# Designing a nanobody against a Bacillaceae carbonic anhydrase

The target is a carbonic anhydrase from Bacillaceae, possibly a single domain of it: MSNVVGSLTKKTIVISSINQDMQPLLPIITNRQEKDLLVLNSFGAVITQPYGCLIRNVILALYSENVDEIYLIGEKDRKVGSLDKEELLSKMKQAGVSQGTINTINYIDVVNHDVMDWLVGPSKVQDVMEKNKTFLKGHPFIPNDIPIHAYIADVDTGEYYSV

The starting nanobody (VHH): EVQLVESGGGVVQPGGSLRLSCVASRIDFSKNIFAWYRQTPGNQRDWLATILNPDKKRYADSVKGRFTVSRDNAKNTVYLQMNSLRPEDTALYYCRDQRYGYWGQGTLVTVSS

A model of the two together, with the target as the first chain:
């Protein structure tokens, strides 16, 4: 937490889905004004790697802005970017991605995961939130004392709850 | 402890209108999301409308264009204006606090000729 003079407003990092219908919920769930949110979006609010671009942005924000907390906000029934492994694989092959290419990427173990599992992430939003917390809490560049809050929200009803 | 009290239900003819009210107490009203649901016997409660703030409202397809949700933060009250009522709108109507999940006791709306 920064020791900057008390006239400066604290910022909140929010990791949320790319579904634009989540945006009006973020200030309410965090109890912050929209201008004080640093929003990072991904498909399904998934963090797939501890050293990927999403985590890089979290780290940079923590040390360059007056950030005092992180929110993870997942979508109850994902409406955007909801593809299962077989559907995604079929579309990739239809577009010309060979099985040989997929096998090679898995063999060299670029993402420390089966590449299709890495692309899709966990199927249940509860598992996404728990895996995301693990990536943040275990990261050597992220301070241990930064509060991390996890919520699941329904974009239609506006219902949200902590996890 | 949050309390939600619905009122304004009654008997109305098809095509008529009613305005429901939900008064909330012991809650930071201006910072909470409120929603309306309805329930017919033997069924689960169906979501109808949600109000985030005066300018951000969501509606179920079944009521879109006929129902309007609004709020008055000074009175800690959420409203549901129901127009062009149909017999299938007959139900027990509930408001809900979407942050903590509290329900009111409900107010009965009967649409009959």
């Amino acid at each position: 937490m920064s020791n900057v003079v008390g006239s400066l407003t604290k910022k909140t990092i929010v990791i949320s889905s790319i579904n634009q219908d989540m945006q009006p919920l973020l200030p309410i769930i965090t109890n912050r004004q929209e201008k004080d949110l640093l929003v990072l979006n991904s498909f399904g609010a998934v963090i797939t790697q501890p050293y990927g671009c999403l985590i890089r942005n979290v780290i940079l924000a923590l040390y360059s802005e007056n950030v005092d907390e992180i929110y993870l906000i997942g979508e109850k029934d994902r409406k955007v970017g909801s593809l299962d492994k077989e559907e995604l694989l079929s579309k990739m092959k239809q577009a010309g991605v060979s099985q040989g290419t997929i096998n090679t990427i898995n063999y060299i173990d670029v993402v420390n995961h089966d590449v299709m599992d890495w692309l899709v992430g966990p199927s249940k939003v509860q598992d996404v939130m728990e895996k995301n917390k693990t990536f943040l809490k275990g990261h050597p560049f992220i301070p241990n004392d930064i509060p991390i809050h996890a919520y699941i929200a329904d974009v239609d009803t506006g219902e949200y709850y902590s996890v | 402890e949050v309390q939600l009290v619905e009122s304004g239900g009654g008997v109305v003819q098809p095509g008529g209108s009613l305005r429901l009210s939900c008064v909330a107490s012991r809650i930071d009203f201006s910072k909470n999301i409120f929603a309306w649901y309805r329930q017919t016997p033997g069924n689960q409660r169906d979501w109808l409308a949600t109000i985030l703030n005066p300018d951000k409202k969501r509606y179920a397809d079944s009521v879109k264009g006929r129902f309007t949700v609004s709020r008055d933060n000074a009175k800690n009250t959420v409203y549901l204006q129901m127009n062009s009522l149909r017999p299938e709108d007959t139900a027990l109507y509930y408001c809900r606090d979407q942050r903590y999940g509290y329900w009111g006791q409900g107010t009965l709306v009967t649409v009959s000729s």

The site has two parts. On one side, helical residues of the target present the acidic Asp21 and a nonpolar patch of Pro24, Leu25 and Ile28. On the other, a loop of Val155, Asp156 and Thr157 runs into a strand of Gly158, Glu159 and Tyr160.

The starting binder meets the patch with Ile33 and Leu52. Its Trp47, Thr50, Gln98 and Arg99 lie along the loop and strand, while Arg58 and Arg96 form salt bridges with the target's Asp21 and Glu159, respectively.

All structures and effects here come from a prediction model, not from measurement, and real binding may differ. Numbering is sequential along each chain and follows no antibody scheme. Every mutation is in the binder and is made on the running best, initially the starting design.

## L52G

Leu52, in CDR2, rests against the target's Pro24 and Leu25. Following L52G, the target is predicted to be bound less well than by the starting design. The model cannot place this variant reliably. Glycine probably leaves the nonpolar patch uncovered and may also loosen the loop.

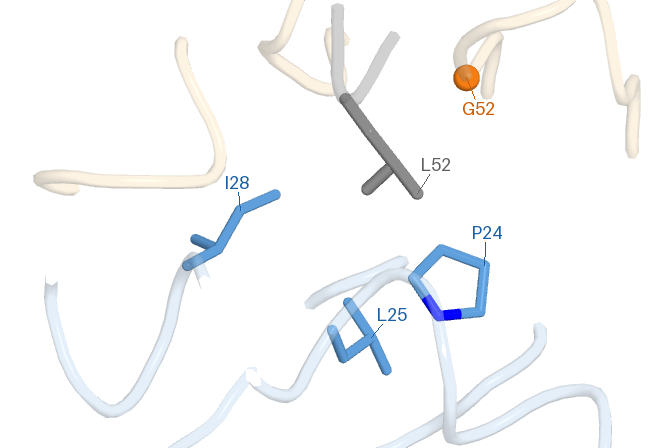
L52G is shown with target Pro24, Leu25 and Ile28, with the old side chain gray, the new residue orange and the target blue. The close-ups each come from a single predicted structure, whose polar contacts are dashed; some don't hold up in repeat predictions, and the text doesn't count them.

## R58S

Arg58, also in CDR2, pairs with the target's Asp21, lies against Asp156 and hydrogen-bonds to the Val155 backbone. In terms of predicted binding, the R58S variant is severely impaired. No convincing complex emerges, presumably because serine has neither the reach nor the charge to engage the two aspartates.

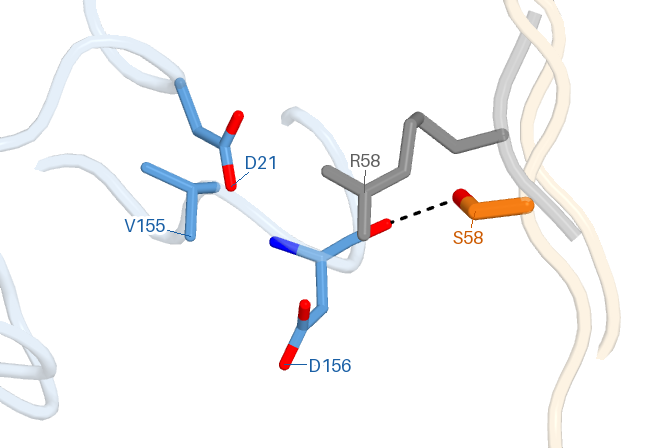
R58S is shown with target Asp21, Val155 and Asp156.

## N32D

Asn32, in CDR1, has no consistent contact with the target. For N32D, the model expects binding to rise, and this design becomes the running best. Asp32 makes no lasting contact either, so the interface offers no explanation.

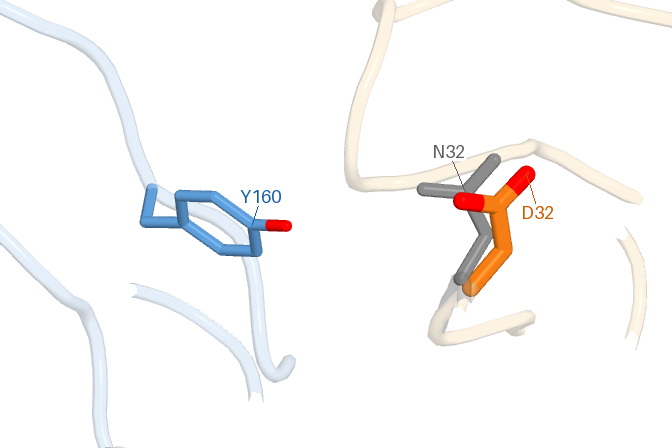
N32D is shown with target Tyr160.

## N53T and R96K

Asn53, in CDR2, has no regular partner on the target, while Arg96, in CDR3, lies against Glu159. Together, N53T and R96K boost predicted affinity, and both are carried forward.

Thr53 grazes the target's Pro24, Lys96 only brushes Glu159, and the binder's Arg99 no longer packs against Tyr160. These contacts hardly account for the gain, and neither mutation can be credited alone.

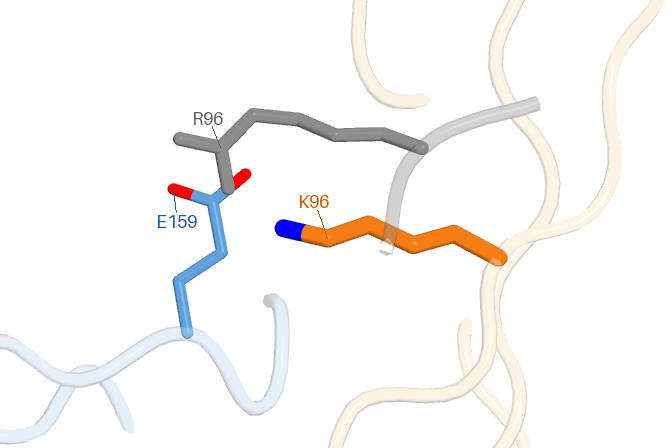
R96K is shown with target Glu159.

## T53M and R99Y

Thr53 just reaches the target's Pro24, and Arg99, in CDR3, lightly touches Ile28, Asn31 and Tyr160. T53M with R99Y likely disfavors complex formation, and strongly so.

Met53 grazes Ile28, Tyr99 packs against Ile28 and hydrogen-bonds to Asn31, and the binder's Arg58 settles against Asp21. That all looks reasonable, so the contacts leave the drop unexplained. Removing a positive charge near an acidic site could contribute, but the two mutations are not separated.

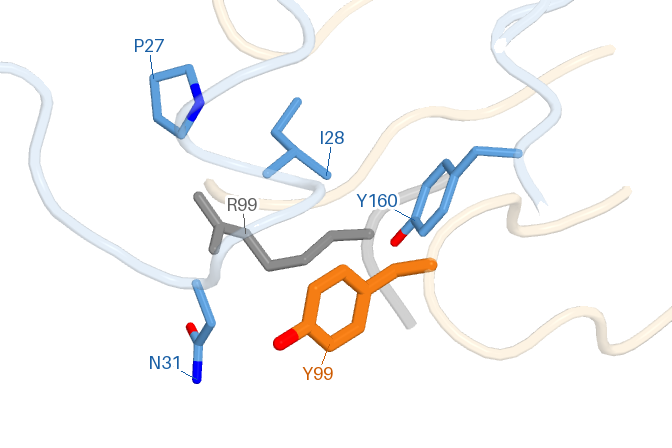
R99Y is shown with target Pro27, Ile28, Asn31 and Tyr160.

## K57Q

Lys57, in CDR2, makes no persistent contact with the target. Following K57Q, the binder is predicted to bind about as strongly as before. Gln57 also stays clear of the target, which suggests that charge matters little here. The running best keeps lysine.

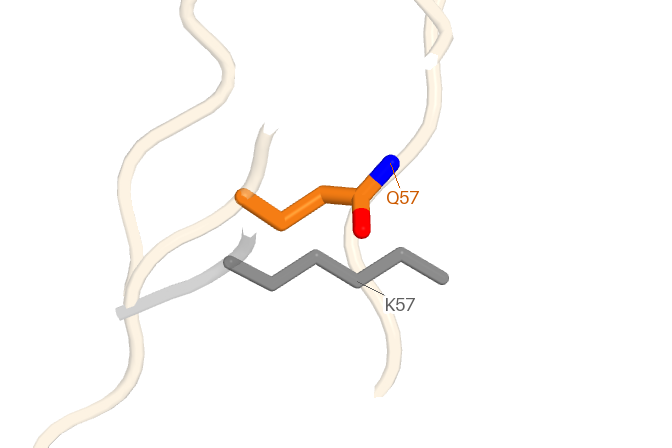
K57Q is shown with no target residue close enough to draw.

## K96S

Lys96 makes only light contact with the target's Glu159. Following K96S, the target is expected to be bound far less well than by the running best, and the model finds no dependable pose. Arginine and lysine both serve here, so a long, positive side chain near Glu159 may matter even without tight packing.

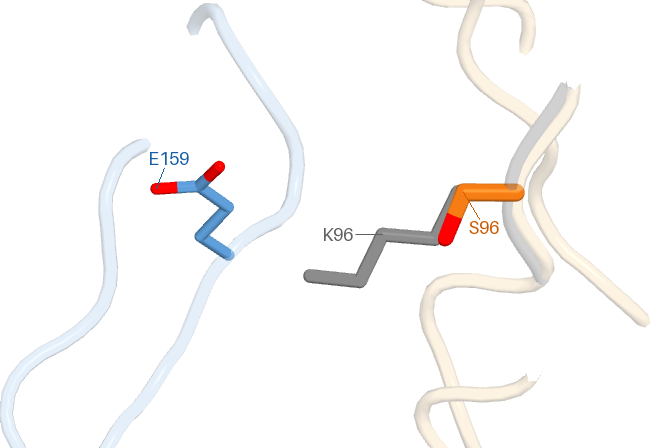
K96S, overlaid on the earlier design's pose, is shown with target Glu159.

## T50N

Thr50, in CDR2, packs against the target's Thr157 and hydrogen-bonds to the backbone of Asp156 and Thr157. Binding-wise, the T50N variant is predicted to be badly impaired. Its placement on the target is uncertain. Asparagine can also form hydrogen bonds, but probably cannot match the geometry of threonine's hydroxyl and methyl against this loop.

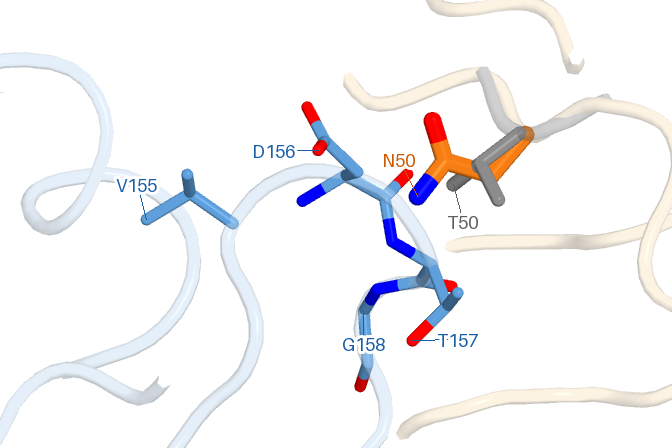
T50N, overlaid on the earlier design's pose, is shown with target Val155 through Gly158.

## I33Y

Ile33, in CDR1, sits against the target's Ile28. For I33Y, the model expects binding to fall steeply. It settles on no clear binding mode, perhaps because a large, flat ring fits poorly where a compact aliphatic side chain meets the helix.

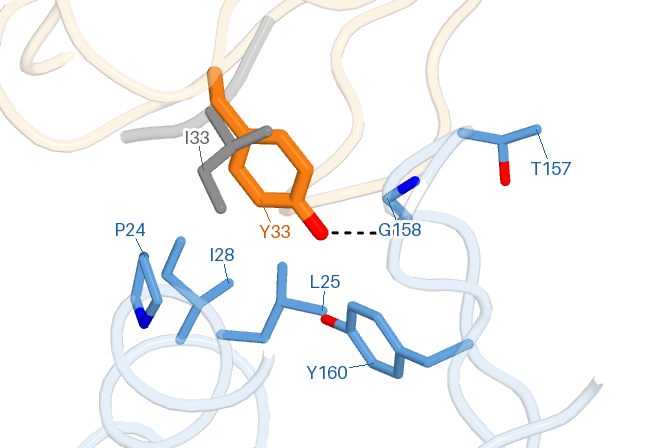
I33Y is shown with target Pro24, Leu25, Ile28 and Tyr160.

## T50R and L52A

Thr50 holds the backbone of the target's Asp156 and Thr157, while Leu52 at this stage only skims Pro24 and Leu25. The T50R and L52A mutations together compromise predicted affinity.

Arg50 still packs against Thr157, but its backbone partners shift to Val155 and Asp156. Ala52 keeps a faint contact with Pro24 and Leu25. The lost Thr157 hydrogen bond, the reduced nonpolar bulk or both could be responsible.

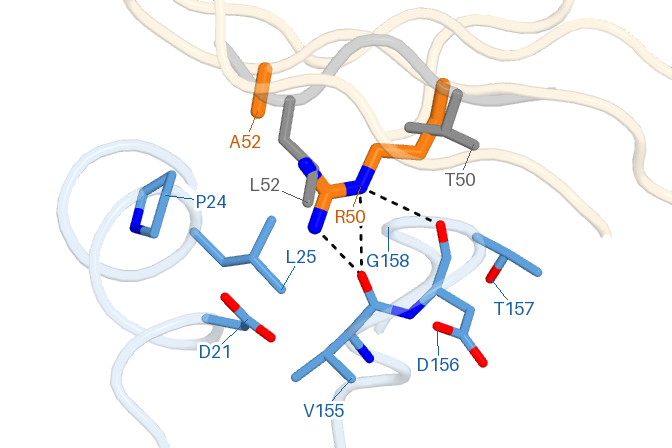
T50R and L52A are shown with target Pro24, Leu25 and Val155 through Gly158.

## R58K

In the running best, Arg58 lies against the target's Asp156 but lacks the Asp21 salt bridge it had at the start. R58K likely favors complex formation, and it is carried forward.

Lys58 packs against both Asp21 and Asp156 and forms a salt bridge with each. The binder's Lys56 also gains a hydrogen bond to the backbone of the target's Gln20. Lysine retains the charge and most of the reach that serine lacks, and its compact tip may fit between the carboxylates better than a guanidinium group.

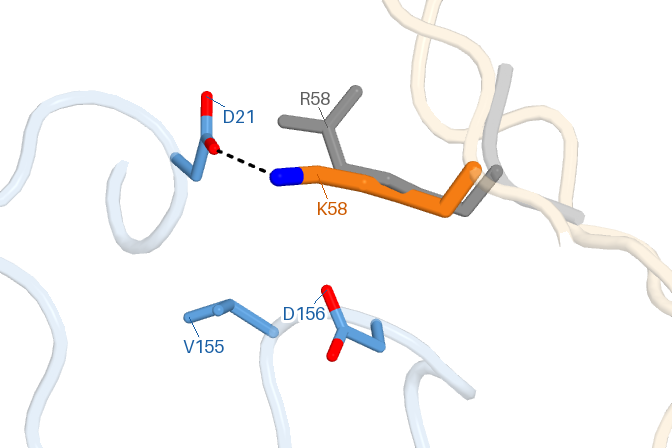
R58K is shown with target Asp21, Val155 and Asp156.

## L52F

Leu52 now packs against only Pro24 of the target. Following L52F, the binder is predicted to bind more strongly, and this design becomes the running best.

Phe52 contacts Pro24 and Leu25 on the helix as well as Asp156 and Gly158 across the site, and the binder's Gln98 gains a backbone hydrogen bond to Tyr160. In exchange, Thr50 loses its bond to Asp156, Lys56 its bond to Gln20, and Thr53 its packing on Pro24. Filling the space between the two halves of the site apparently outweighs those losses.

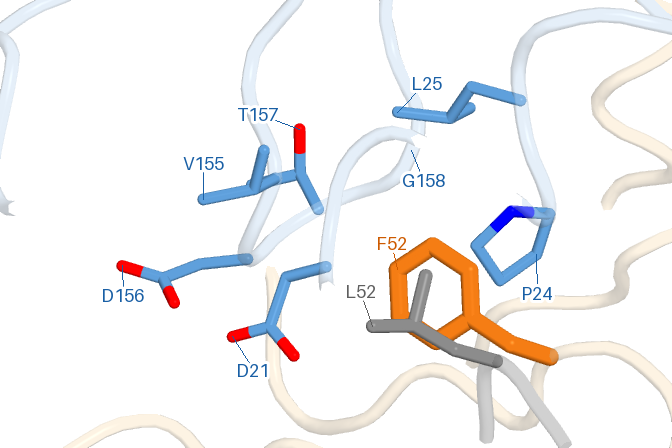
L52F is shown with target Pro24, Leu25, Asp156 and Gly158.

## D32T and F52Y

Asp32 now grazes the target's Ile28, and Phe52 spans Pro24, Leu25, Asp156 and Gly158. Following D32T and F52Y, the target is expected to be bound much less well than by the running best.

Thr32 has no stable contact. Tyr52 stays on Pro24 and Leu25 but trades its other packing for hydrogen bonds to the backbone of Val155 and Gly158. The binder's Thr50 regains its bond to Asp156, while Gln98 loses its bond to Tyr160. The hydroxyl may displace the ring, though losing Asp32, itself a predicted improvement, could matter as much.

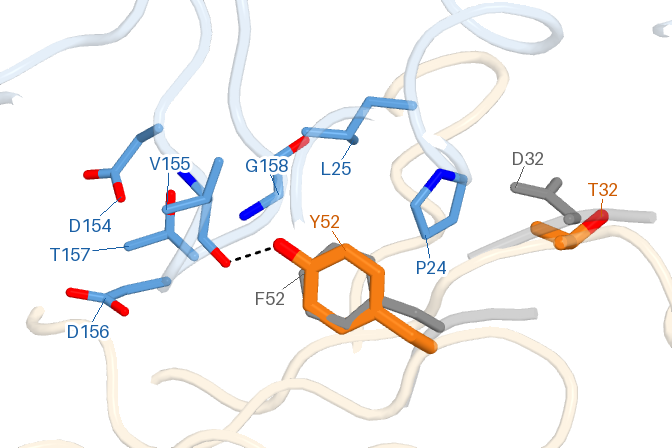
F52Y and D32T are shown with target Pro24, Leu25, Val155 and Gly158.

## F52M

The Phe52 ring links the target's Pro24 and Leu25 with Asp156 and Gly158. In predicted binding, the F52M variant is impaired.

Met52 reaches only Pro24 and Leu25. Elsewhere in the binder, Lys56 gives up a salt bridge with Asp21 and packs on Pro24, and Gln98 loses its bond to Tyr160. Thr50 recovers its Asp156 bond and Lys58 packs against Asp21, evidently without compensating. Being nonpolar seems insufficient here, since a slender, flexible chain does not span the site as the ring does.

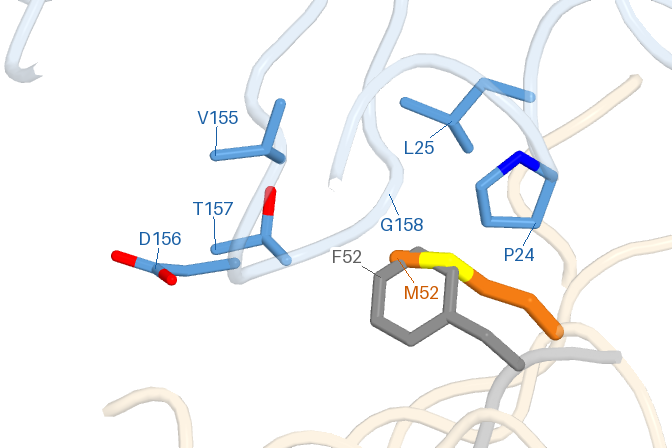
F52M is shown with target Pro24, Leu25, Asp156 and Gly158.

## A35E

Ala35, at the end of CDR1, just touches the target's Thr157. For A35E, the model expects a sharp fall in binding and gives no trustworthy complex. Glutamate probably crowds a tight space while bringing negative charge toward the target's Glu159.

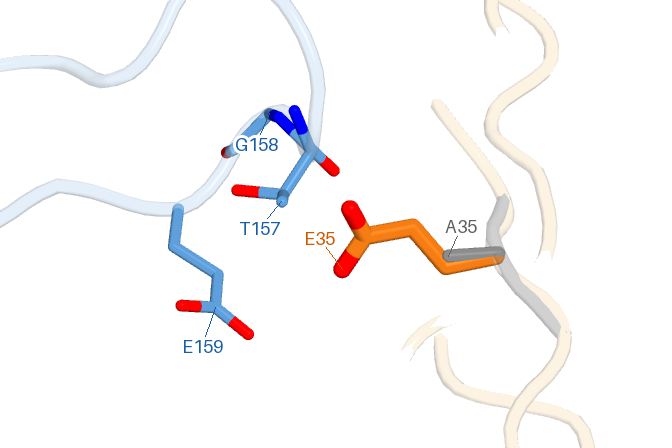
A35E, overlaid on the earlier design's pose, is shown with target Thr157, Gly158 and Glu159.

## I33F

Ile33 now packs against the target's Pro24, Leu25 and Ile28. The I33F mutation severely compromises predicted affinity.

Phe33 keeps Leu25 and Ile28 but loses Pro24. The binder's Phe52 also comes away from Pro24 and Asp156, and Gln98 from Gly158, as though the new ring wedges the surfaces apart. Since tyrosine fares poorly too, the likely problem is the ring's size and shape.

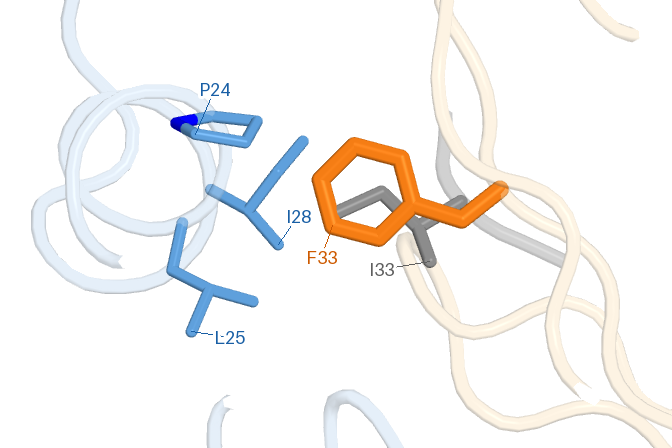
I33F is shown with target Pro24, Leu25 and Ile28.

## Q98W

Gln98, in CDR3, hydrogen-bonds to the target's Thr157 backbone, packs against Gly158 and bonds to Tyr160 through its own backbone. Q98W likely disfavors complex formation by a wide margin.

Trp98 preserves these interactions and adds packing against Glu159 and Tyr160. However, the binder's framework Tyr37 loses a hydrogen bond to Glu159, and Arg99 loses its backbone bond to Tyr160. The indole's extra contact seems to come at the expense of its neighbors' polar interactions.

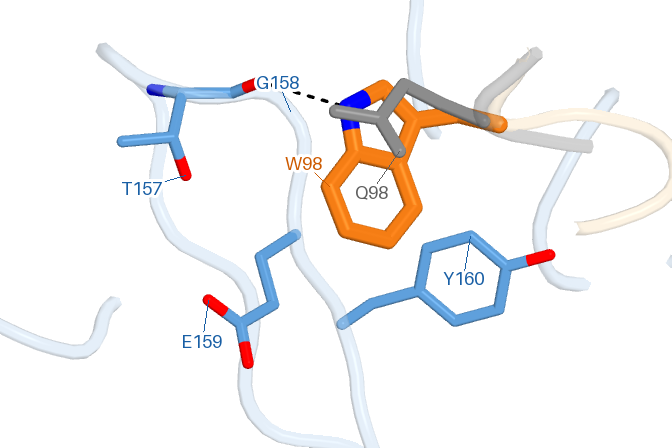
Q98W is shown with target Thr157 through Tyr160.

## F52R and R99L

Phe52 covers the target's Pro24, Leu25, Asp156 and Gly158. Arg99 now packs against Ile28, hydrogen-bonds to Asn31 and makes a backbone bond to Tyr160. Following F52R and R99L, the binder is predicted to bind far more weakly.

The model cannot dock it with confidence. Arg52 would put a charge against the nonpolar patch, and the Leu99 side chain cannot hydrogen-bond to Asn31, so either could be at fault.

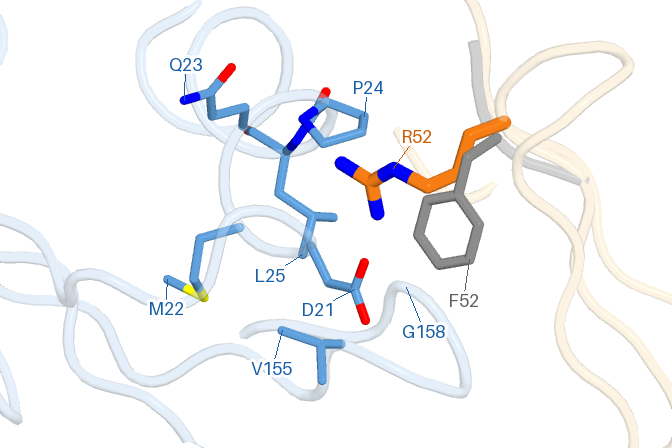
F52R, overlaid on the earlier design's pose, is shown with target Asp21, Pro24, Leu25 and Gly158.

## The resulting design

The best design overall carries N32D, L52F, N53T, R58K and R96K. Its interface is modelled with confidence, and it is predicted to bind far better than the starting nanobody.

Final sequence: EVQLVESGGGVVQPGGSLRLSCVASRIDFSKDIFAWYRQTPGNQRDWLATIFTPDKKKYADSVKGRFTVSRDNAKNTVYLQMNSLRPEDTALYYCKDQRYGYWGQGTLVTVSS

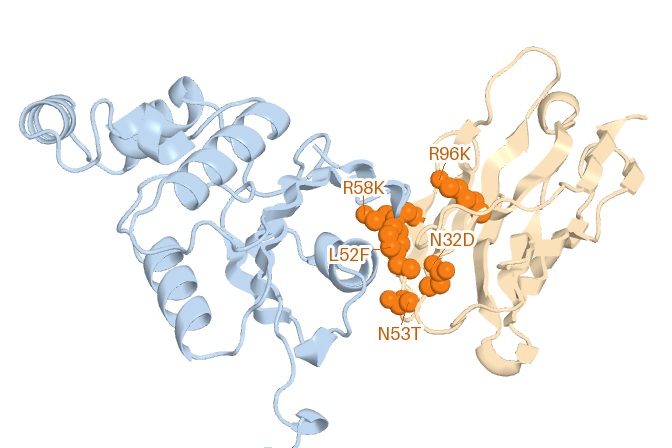
The whole final complex is shown with the target pale blue, the binder pale orange and the side chains that differ from the start as orange spheres.

## What this target wants from a binder

Over the target's Pro24, Leu25 and Ile28, the predictions favor closely fitted nonpolar side chains. Binder position 33 does best with isoleucine, while position 52 has room for a phenylalanine that also reaches Asp156 and Gly158.

Near the target's acidic residues, they favor long, positive side chains. The binder's Lys58 bridges Asp21 and Asp156, Lys56 also pairs with Asp21, and position 96 suits lysine or arginine near Glu159.

Along the target's loop and strand, they favor well-placed hydrogen bonds. The binder's Thr50 and Gln98 hold the Thr157 backbone, Tyr37 meets Glu159, and Arg99 engages Asn31 and Tyr160. Trp47 packs against Asp156 and Thr157, although neither it, Tyr37 nor Lys56 is varied here. Asp32 is also favored, for no visible reason.

The predictions argue against aromatic rings at 33, glycine or methionine at 52, serine at 58 or 96, asparagine at 50, glutamate at 35 and tryptophan at 98. Both designs that replace Arg99 fare badly, though each carries a second mutation. Added contact alone is a poor guide, so a larger side chain should also be judged by what it does to its neighbors.